# Side-chain substitutions in a minibinder directed at a DUF4189 protein

The starting design was a minibinder of 71 residues, with a loop lying between its first and third helices. It did not settle into any well-defined position on its target, a DUF4189 domain-containing protein from Rhodanobacter sp. A1T4. All complexes were modelled, and the binding outcomes drawn from them are predictions rather than measurements.

Target sequence: MNTIHHIWIKTILLMAGLWLASGAVHAQEGAGPCPPGIGYYGTHDGIPSCGQPGNSQAPAAHYEDRWGAIVTDFSHGSVGMINNAATQSSAEQLATADCQAKGGVTCKVEIAYANECAALVAGDKTHITRAGATVEAAIQAGVKKCSEEDNHCRAYFSGCSPTVQIQ

Starting binder sequence: SPPPLTPEEEEELEDLEYEQDVEEFLEQNPELAANPGTFNPDIPGGPGNALFFRFVTQRKRARRAARRAAA

Predicted complex (target, then binder):
Amino acid sequence: MNTIHHIWIKTILLMAGLWLASGAVHAQEGAGPCPPGIGYYGTHDGIPSCGQPGNSQAPAAHYEDRWGAIVTDFSHGSVGMINNAATQSSAEQLATADCQAKGGVTCKVEIAYANECAALVAGDKTHITRAGATVEAAIQAGVKKCSEEDNHCRAYFSGCSPTVQIQ
Amino acid sequence: SPPPLTPEEEEELEDLEYEQDVEEFLEQNPELAANPGTFNPDIPGGPGNALFFRFVTQRKRARRAARRAAA
């Protein structure tokens, strides 16, 4: 029993962090003279028109915010997390209910975030929440900050609430 | 009163306590030990991470209370 557990624990701790910093982000600069992700509306007098304010020939995309929240009762070791809520208030209320359902008594909102990812990172003495564009970014930011004053900093909770296109 | 631990001594104690907590947690939760996809203390989002967080938080608080009582 103990020998198998020690081997399994050591194997898990040796798992290298996966750095996919070069994910499938391909440069789309070949699509026109504008930066990637910027609309091109033609060239006038040798000057390209890129995403001009108030002058769009394409139908405007409409997006709705999606909210998440992390709520904790650290004295009882309880964490509530909700993603994809329509409002900040709803995210906080649902995450508080989740924290209470897991045994929290004095649940406190740690972070609320929109159209982002977030993580809760904790070490031996402290905990911290951070938001980021990806789960990896939120975790790295949290671990970096936690490691300045603490040991065994690990993300215990993470998730995303990406914006939703409605048109 | 005894002198406080050095930072290096505190880190060694915390490392030992962490290893003990992981071992004890897995002994109390053999289904997580048998299924490595359900719990990894270094990778968030596993079903066991919330249970582990609660377990270690309560143990760390108990240890700090015991040290204060002994001082």
């Amino acid at each position: 029993m103990n020998t198998i557990h020690h081997i399994w624990i050591k194997t898990i701790l040796l798992m290298a962090g996966l750095w996919l910093a070069s994910g499938a982000v391909h440069a789309q600069e070949g699509a026109g003279p504008c930066p990637p992700g910027i609309g091109y509306y033609g060239t006038h007098d040798g000057i390209p028109s890129c995403g001009q304010p108030g002058n769009s020939q394409a139908p405007a995309a409409h997006y709705e915010d999606r909210w998440g929240a992390i709520v904790t009762d650290f004295s009882h070791g309880s964490v509530g997390m909700i993603n994809n809520a329509a409002t900040q208030s709803s995210a906080e209320q649902l995450a508080t209910a989740d924290c209470q359902a897991k045994g929290g008594v004095t649940c406190k909102v740690e972070i609320a975030y929109a159209n982002e990812c977030a993580a809760l990172v904790a070490g031996d003495k402290t905990h911290i929440t951070r938001a980021g564009a990806t789960v990896e970014a939120a975790i790295q930011a949290g671990v970096k900050k936690c490691s300045e004053e603490d040991n065994h900093c690990r993300a215990y909770f993470s998730g995303c609430s990406p914006t939703v296109q409605i048109q | 009163s005894p002198p406080p631990l050095t930072p290096e001594e505190e880190e060694e104690l915390e490392d030992l306590e962490y290893e003990q907590d992981v071992e004890e947690f897995l002994e109390q939760n053999p289904e997580l030990a048998a299924n490595p996809g359900t719990f990894n203390p270094d990778i968030p989002g596993g079903p066991g991470n919330a249970l582990f967080f609660r377990f270690v938080t309560q143990r760390k608080r108990a240890r700090r209370a015991a040290r204060r009582a002994a001082a």

Each step made substitutions in the current lead, meaning the best design up to that point, and was judged against it. Substituted positions always belong to the binder, and target residues are identified as such.

## The first and third helices and the loop between them

The first step combined E to V at position 14, F to V at position 52 and R to V at position 61, and binding to the target probably deteriorated. Valine is poorly suited to helices, which may have mattered at these helical sites. Neither design could be placed reliably, so contacts offered no explanation, and the starting design remained the lead.

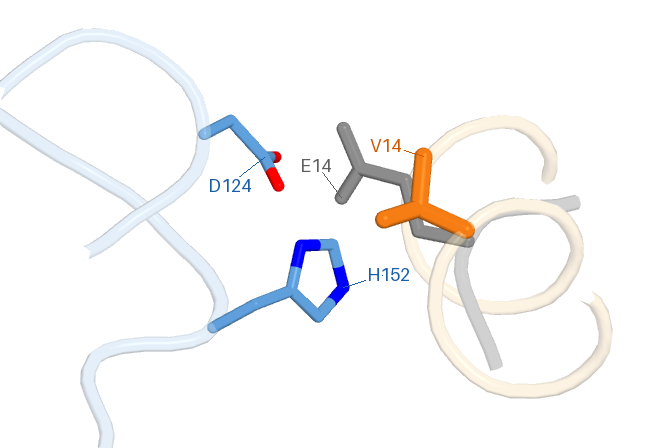
E to V at position 14 near target D124 and H152, with the old binder overlaid on the new pose; the old side chain is gray, the new one orange and the target's residues blue. These views use one predicted model apiece and draw its polar contacts as dashes; some don't hold up in repeat predictions, and the text doesn't count them.

Versus the current lead, the variant with E to M at position 11 and A to E at position 50 was probably the stronger binder. A defined pose emerged, in which E50 of the third helix formed a salt bridge with target K102 and lay against target F157. M11, in the first helix, only grazed target N151. The new charge pair was the likelier cause, although it was not tested alone. Both substitutions were carried forward.

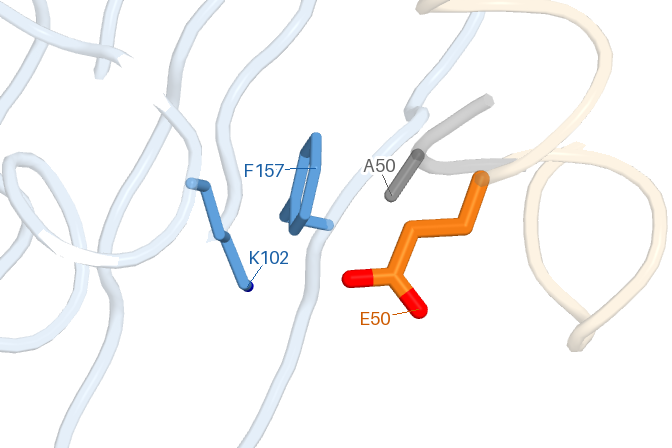
A to E at position 50, with target K102 and F157.

Following N to S at position 40 and F to Y at position 52, predicted binding was essentially unaltered. Y52 rested on target R154 and Y156, as the phenylalanine had. In the loop, S40 made a backbone hydrogen bond to target R154, which N40 had only brushed, while binder P41 lost its own and binder R61 left target S75. Gains and losses may have cancelled, and the lead was retained.

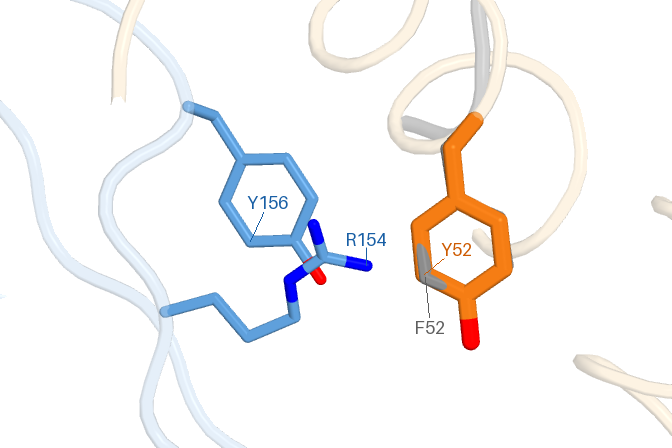
F to Y at position 52, with target R154 and Y156 and the old binder overlaid on the new pose.

For the variant with D to Y at position 15 and E to Y at position 50, binding probably deteriorated sharply. In the lead, D15 lay against target H152 and E50 paired with target K102; the variant could no longer be placed with confidence. Tyrosine cannot form that salt bridge, but either bulky ring could have been responsible. Both were discarded.

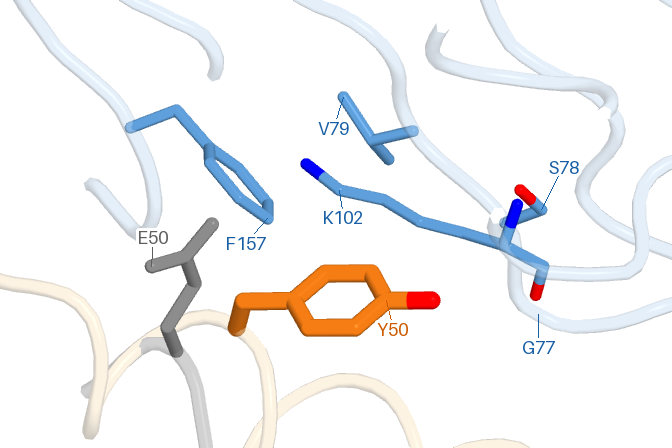
E to Y at position 50, with target residues including V79, K102 and F157.

Versus the current lead, the variant with G to W at position 45 and F to V at position 52 was probably a much weaker binder. Its pose was undefined, and it was dropped. G45 had made no lasting target contact, but may have allowed a loop shape that tryptophan could not adopt. Valine also removed the ring that had covered target R154 and Y156.

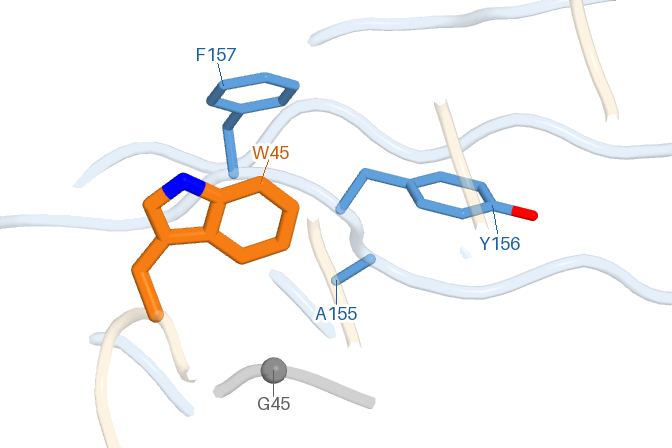
G to W at position 45, with the variant overlaid on the earlier pose beside target A155, Y156 and F157.

## The polar contacts around target R154 and D124

Following N to G at position 49 and K to R at position 60, predicted binding was reduced. N49 had hydrogen-bonded to target R154, while K60 had bonded to the backbone of target G123 and leaned on target D124. The variant had no dependable pose and was not kept. Glycine offers no side chain for bonding and arginine differs from lysine in shape, but their effects could not be separated.

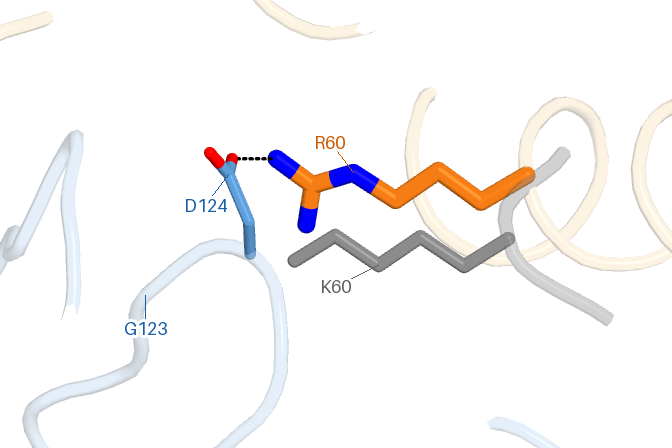
K to R at position 60, with target G123 and D124.

For the variant with N to D at position 49, binding probably improved greatly. The hydrogen bond to target R154 became a salt bridge. Elsewhere, binder V56 met target Y156, while binder T57 and R61 drew back from target G77 and S75. Since aspartate is nearly the same shape as asparagine, the gain most plausibly came from placing a negative charge beside the arginine. This variant became the lead.

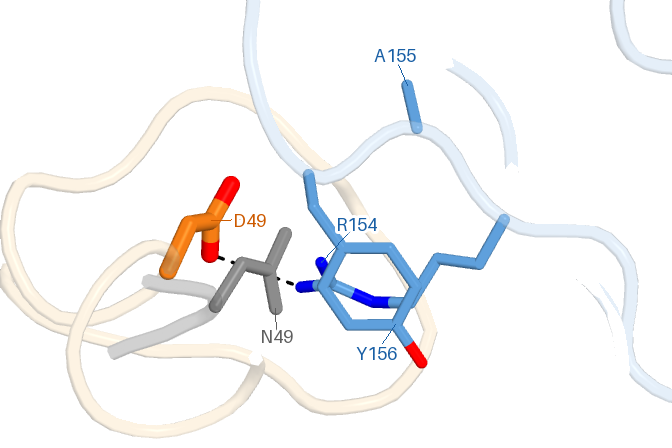
N to D at position 49, with target R154, A155 and Y156.

Versus the current lead, the variant with E to R at position 14 and R to L at position 54 was probably far weaker. E14 had sat close to the like-charged target D124, but had also formed a salt bridge with target K125 and a hydrogen bond with target N151. R14 kept only the packing against target D124, and binder K60 lost its salt bridge to that residue. Position 54 skimmed target G77 in both designs, so the contacts pointed more toward position 14. Neither substitution was retained.

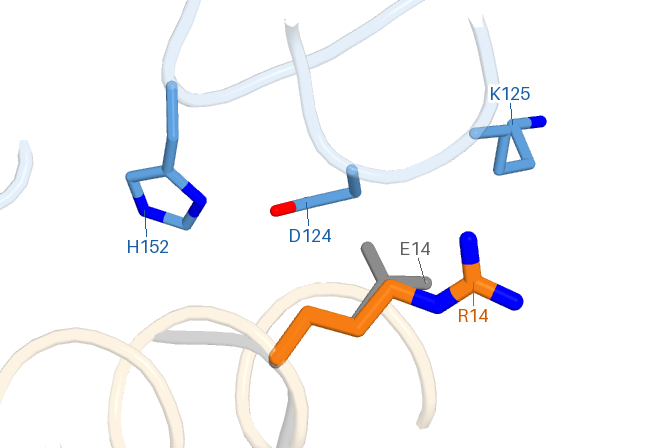
E to R at position 14, with target D124, K125 and H152 and the old binder overlaid on the new pose.

Following P to A at position 44 and K to M at position 60, predicted binding was greatly reduced. The loop proline had spanned target I139 and A155, whereas alanine reached only A155. M60 still lay on target D124 but could neither pair with its charge nor bond to target G123, and binder E14 lost its bridge to target K125. New contacts from binder R54 and R64 apparently did not compensate, and the lead stood.

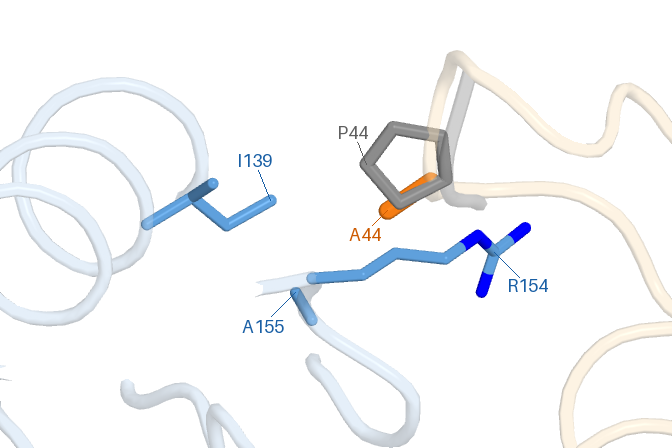
P to A at position 44, with target I139, R154 and A155.

## The first helix and loop near target H152 and R154

For the variant with D to Q at position 15, binding probably deteriorated. Glutamine preserved the hydrogen bond to target H152 but no longer nestled against it. The shorter, charged aspartate may have fitted the histidine more closely, and it was kept.

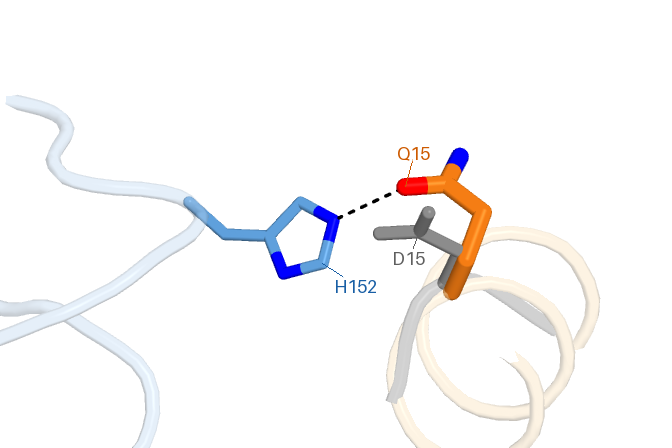
D to Q at position 15, with target H152.

Versus the current lead, the variant with I to L at position 43 was probably the weaker binder. This loop residue went from a glancing contact with target R154 to a backbone hydrogen bond with it, so the contacts did not account for the decline. Isoleucine stayed.

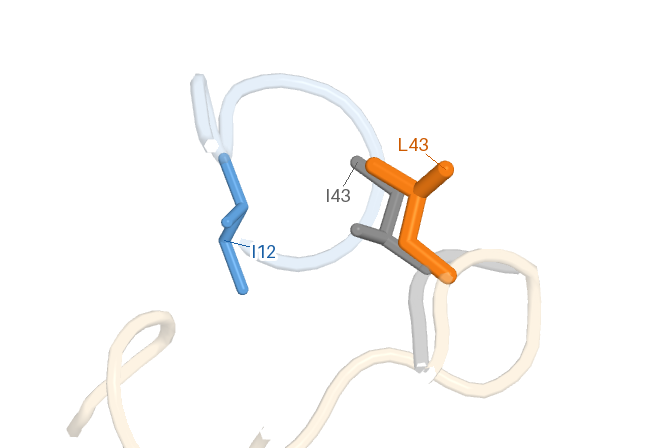
I to L at position 43, with target I12 and the old binder overlaid on the new pose.

Following M to K at position 11, E to S at position 14 and T to F at position 57, predicted binding was enhanced. Position 11 remained marginal to target N151. S14 gave up the bridge to target K125 but hydrogen-bonded to target D124, replacing a like-charge encounter without the bulk of arginine. F57 spread across target F74, H76 and G77, where threonine had scarcely reached G77, although binder V56 left target Y156. Either the serine or the new ring could explain the gain, and all three substitutions were carried forward.

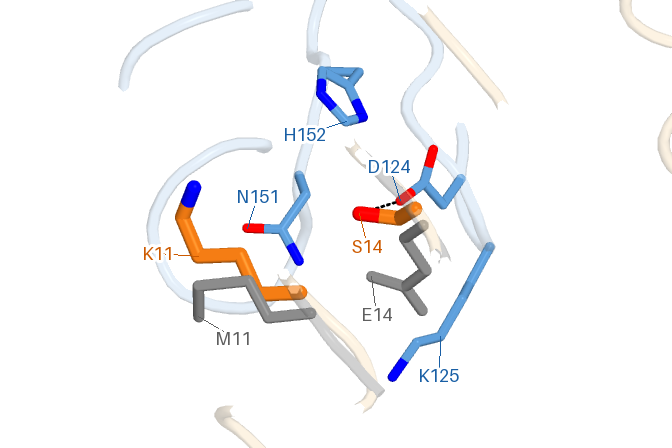
E to S at position 14 and M to K at position 11, with target D124, K125, N151 and H152.

For the variant with F to L at position 39, binding probably deteriorated sharply. Both residues made only slight contact with target R154, yet the binder shifted. Binder P41 lost its backbone bond to target R154, binder F52 parted from the same arginine, and binder P44 left target A155. F39 may therefore have braced the loop from within the binder, and it was retained.

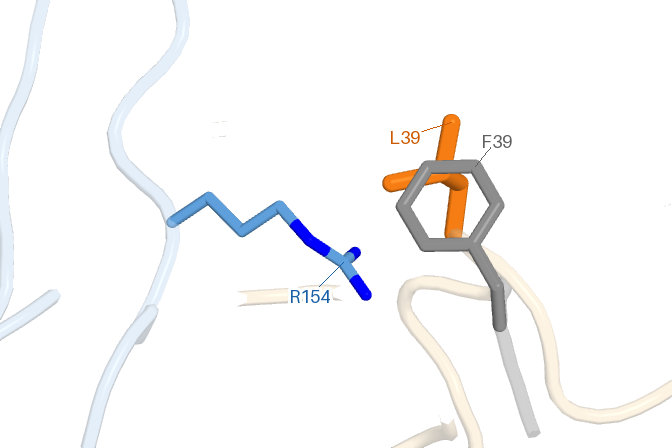
F to L at position 39, with target R154 and the old binder overlaid on the new pose.

## The third helix and its neighbours along the target strands

Versus the current lead, the variant with F to W at position 52 was probably much weaker. Tryptophan still covered target R154 and Y156, but binder D49 and E50 lost their packing against target Y156 and K102, respectively. The larger ring may have nudged the helix away from the surface, and it was not adopted.

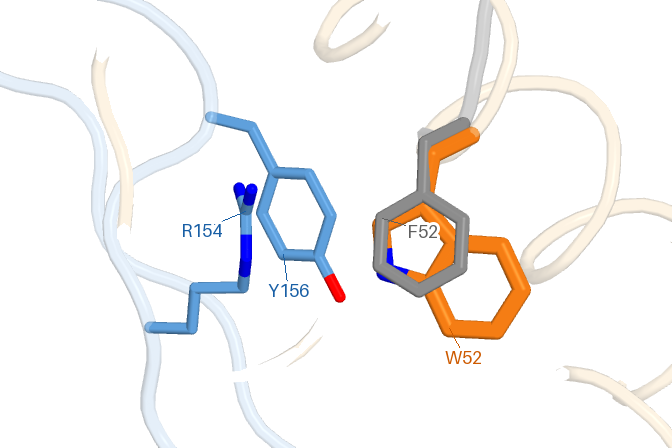
F to W at position 52, with target R154 and Y156.

Following P to Y at position 41 and F to M at position 52, predicted binding was greatly reduced. Y41 kept the backbone bond to target R154 and added packing against it, whereas M52 made only light contact with target R154 and Y156. Loss of the flat ring at position 52 was a plausible cause, as was loss of the proline's rigidity. The lead was unchanged.

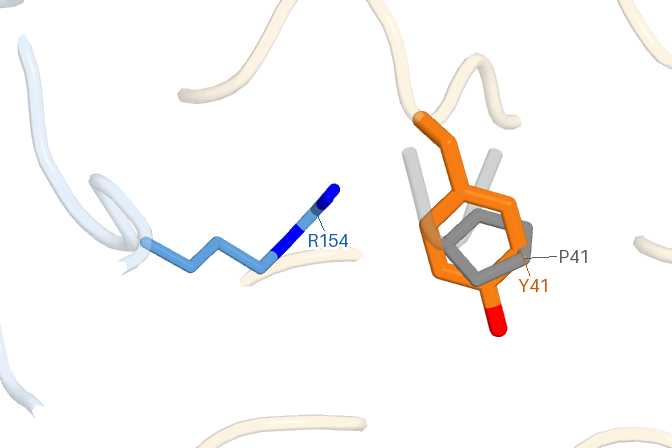
P to Y at position 41, with target R154.

For the variant with K to E at position 11, D to Q at position 49 and F to I at position 57, binding probably deteriorated. Position 11 stayed peripheral. Q49 exchanged the salt bridge with target R154 for a bond to the backbone of target Y156, and I57 reached only target F74. The binder moved, and its D42 took over the pairing with target R154, while its N40 and P41 lost their backbone bonds there. That replacement seemed insufficient, and the variant was set aside.

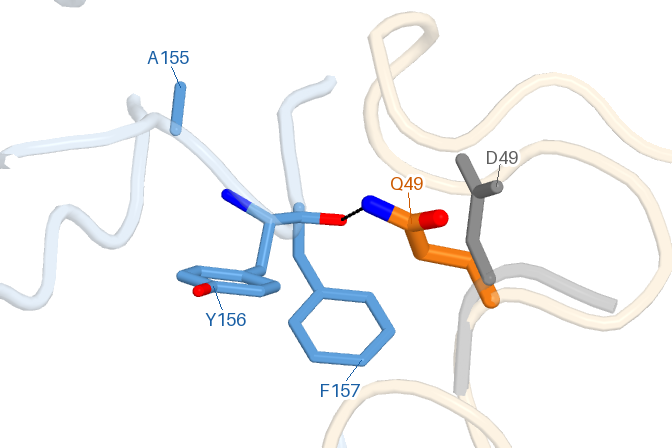
D to Q at position 49, with target A155, Y156 and F157 and the old binder overlaid on the new pose.

## The contacts around target H152 and G123

Versus the current lead, the variant with D to S at position 15, Y to T at position 18 and F to W at position 39 was probably far weaker. In the lead, D15 hydrogen-bonded to target H152 and Y18 lay against it. With both shortened and a larger ring in the loop, no reliable pose remained. The cause could not be narrowed further, and none was kept.

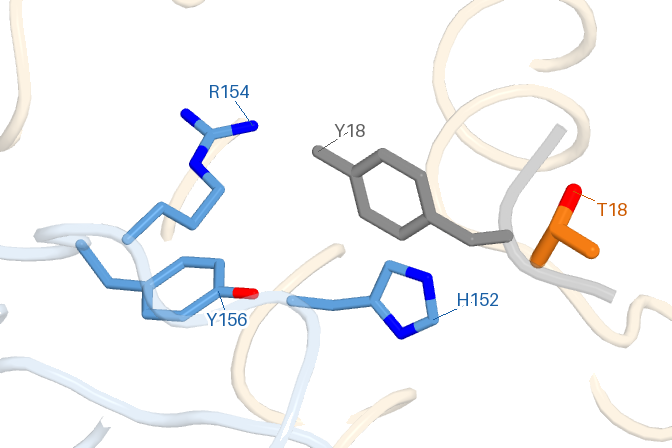
Y to T at position 18, with target H152, R154 and Y156.

Following D to I at position 49, E to D at position 50 and K to Q at position 60, predicted binding was greatly reduced. D50 preserved the bridge to target K102. I49 lay on target Y156 and F157, while Q60 kept the bond to target G123 and extended to target F74, K125 and T126. However, these neutral residues forfeited the bridges to target R154 and D124, and the binder shifted, its D42 again pairing with target R154. Broader contact apparently did not replace well-placed charges, and the lead stood.

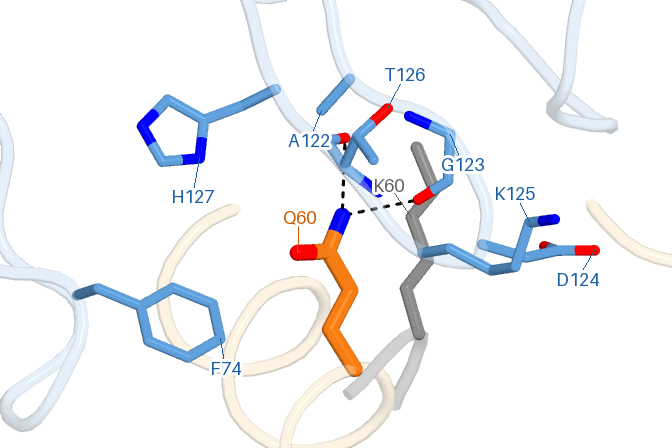
K to Q at position 60, with target residues including F74, G123, D124, K125 and T126.

For the variant with K to M at position 60, binding probably deteriorated sharply. Methionine kept the packing against target D124 but lost both the salt bridge to it and the backbone bond to target G123. Made alone, this substitution suggested that the lysine's charged tip was what mattered, and that its loss could have sufficed to explain the earlier result with A44. K60 was retained.

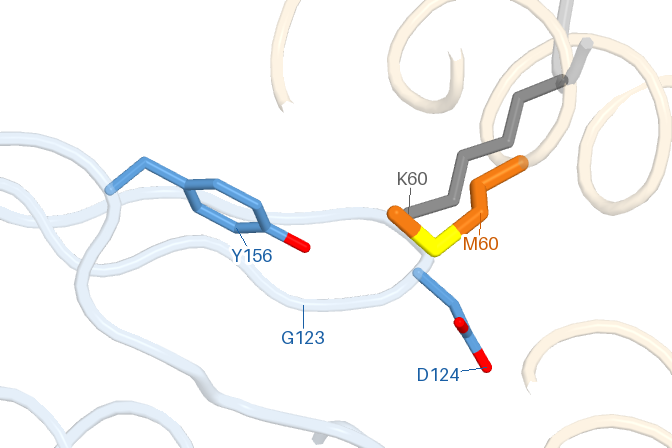
K to M at position 60, with target G123, D124 and Y156.

## The assembled interface

The best design overall came from the twelfth step and differed from the start by K11, S14, D49, E50 and F57. It had a well-defined modelled interface and was predicted to bind far better than the starting design.

Final binder sequence: SPPPLTPEEEKELSDLEYEQDVEEFLEQNPELAANPGTFNPDIPGGPGDELFFRFVFQRKRARRAARRAAA

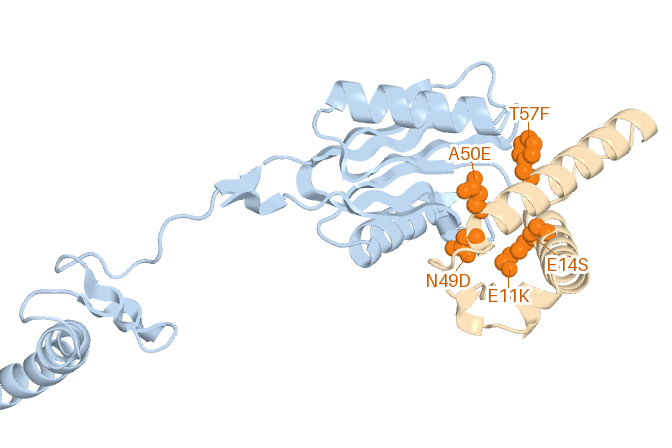
The whole final complex, with the target pale blue, the binder pale orange and the side chains that differ from the start shown as orange spheres.

The predictions favored a third helix carrying charges complementary to the target's: aspartate at position 49 for target R154, an acid at position 50 for target K102, and lysine at position 60 for target D124 and the G123 backbone. Positions 49 and 60 had the firmest support, each having been substituted alone. Between them, the models favored aromatic rings, with F52 on target R154 and Y156, and F57 on target F74, H76 and G77. Binder F53, never varied, lay against target F74, V79, Y156 and F157.

In the first helix, the favored design placed a small hydroxyl at position 14 beside target D124, D15 and Y18 against target H152, and the untested E10 opposite target K125. Its loop presented the backbone of N40 and P41 to target R154 and laid P44 on target I139 and A155.

The predictions argued against neutralizing the paired charges, lengthening D15, or putting tryptophan at position 52, where tyrosine appeared tolerable and non-aromatic residues occurred only in poorer variants. They also discouraged even conservative substitutions at F39 and I43, which hardly contacted the target but may have held the loop in shape.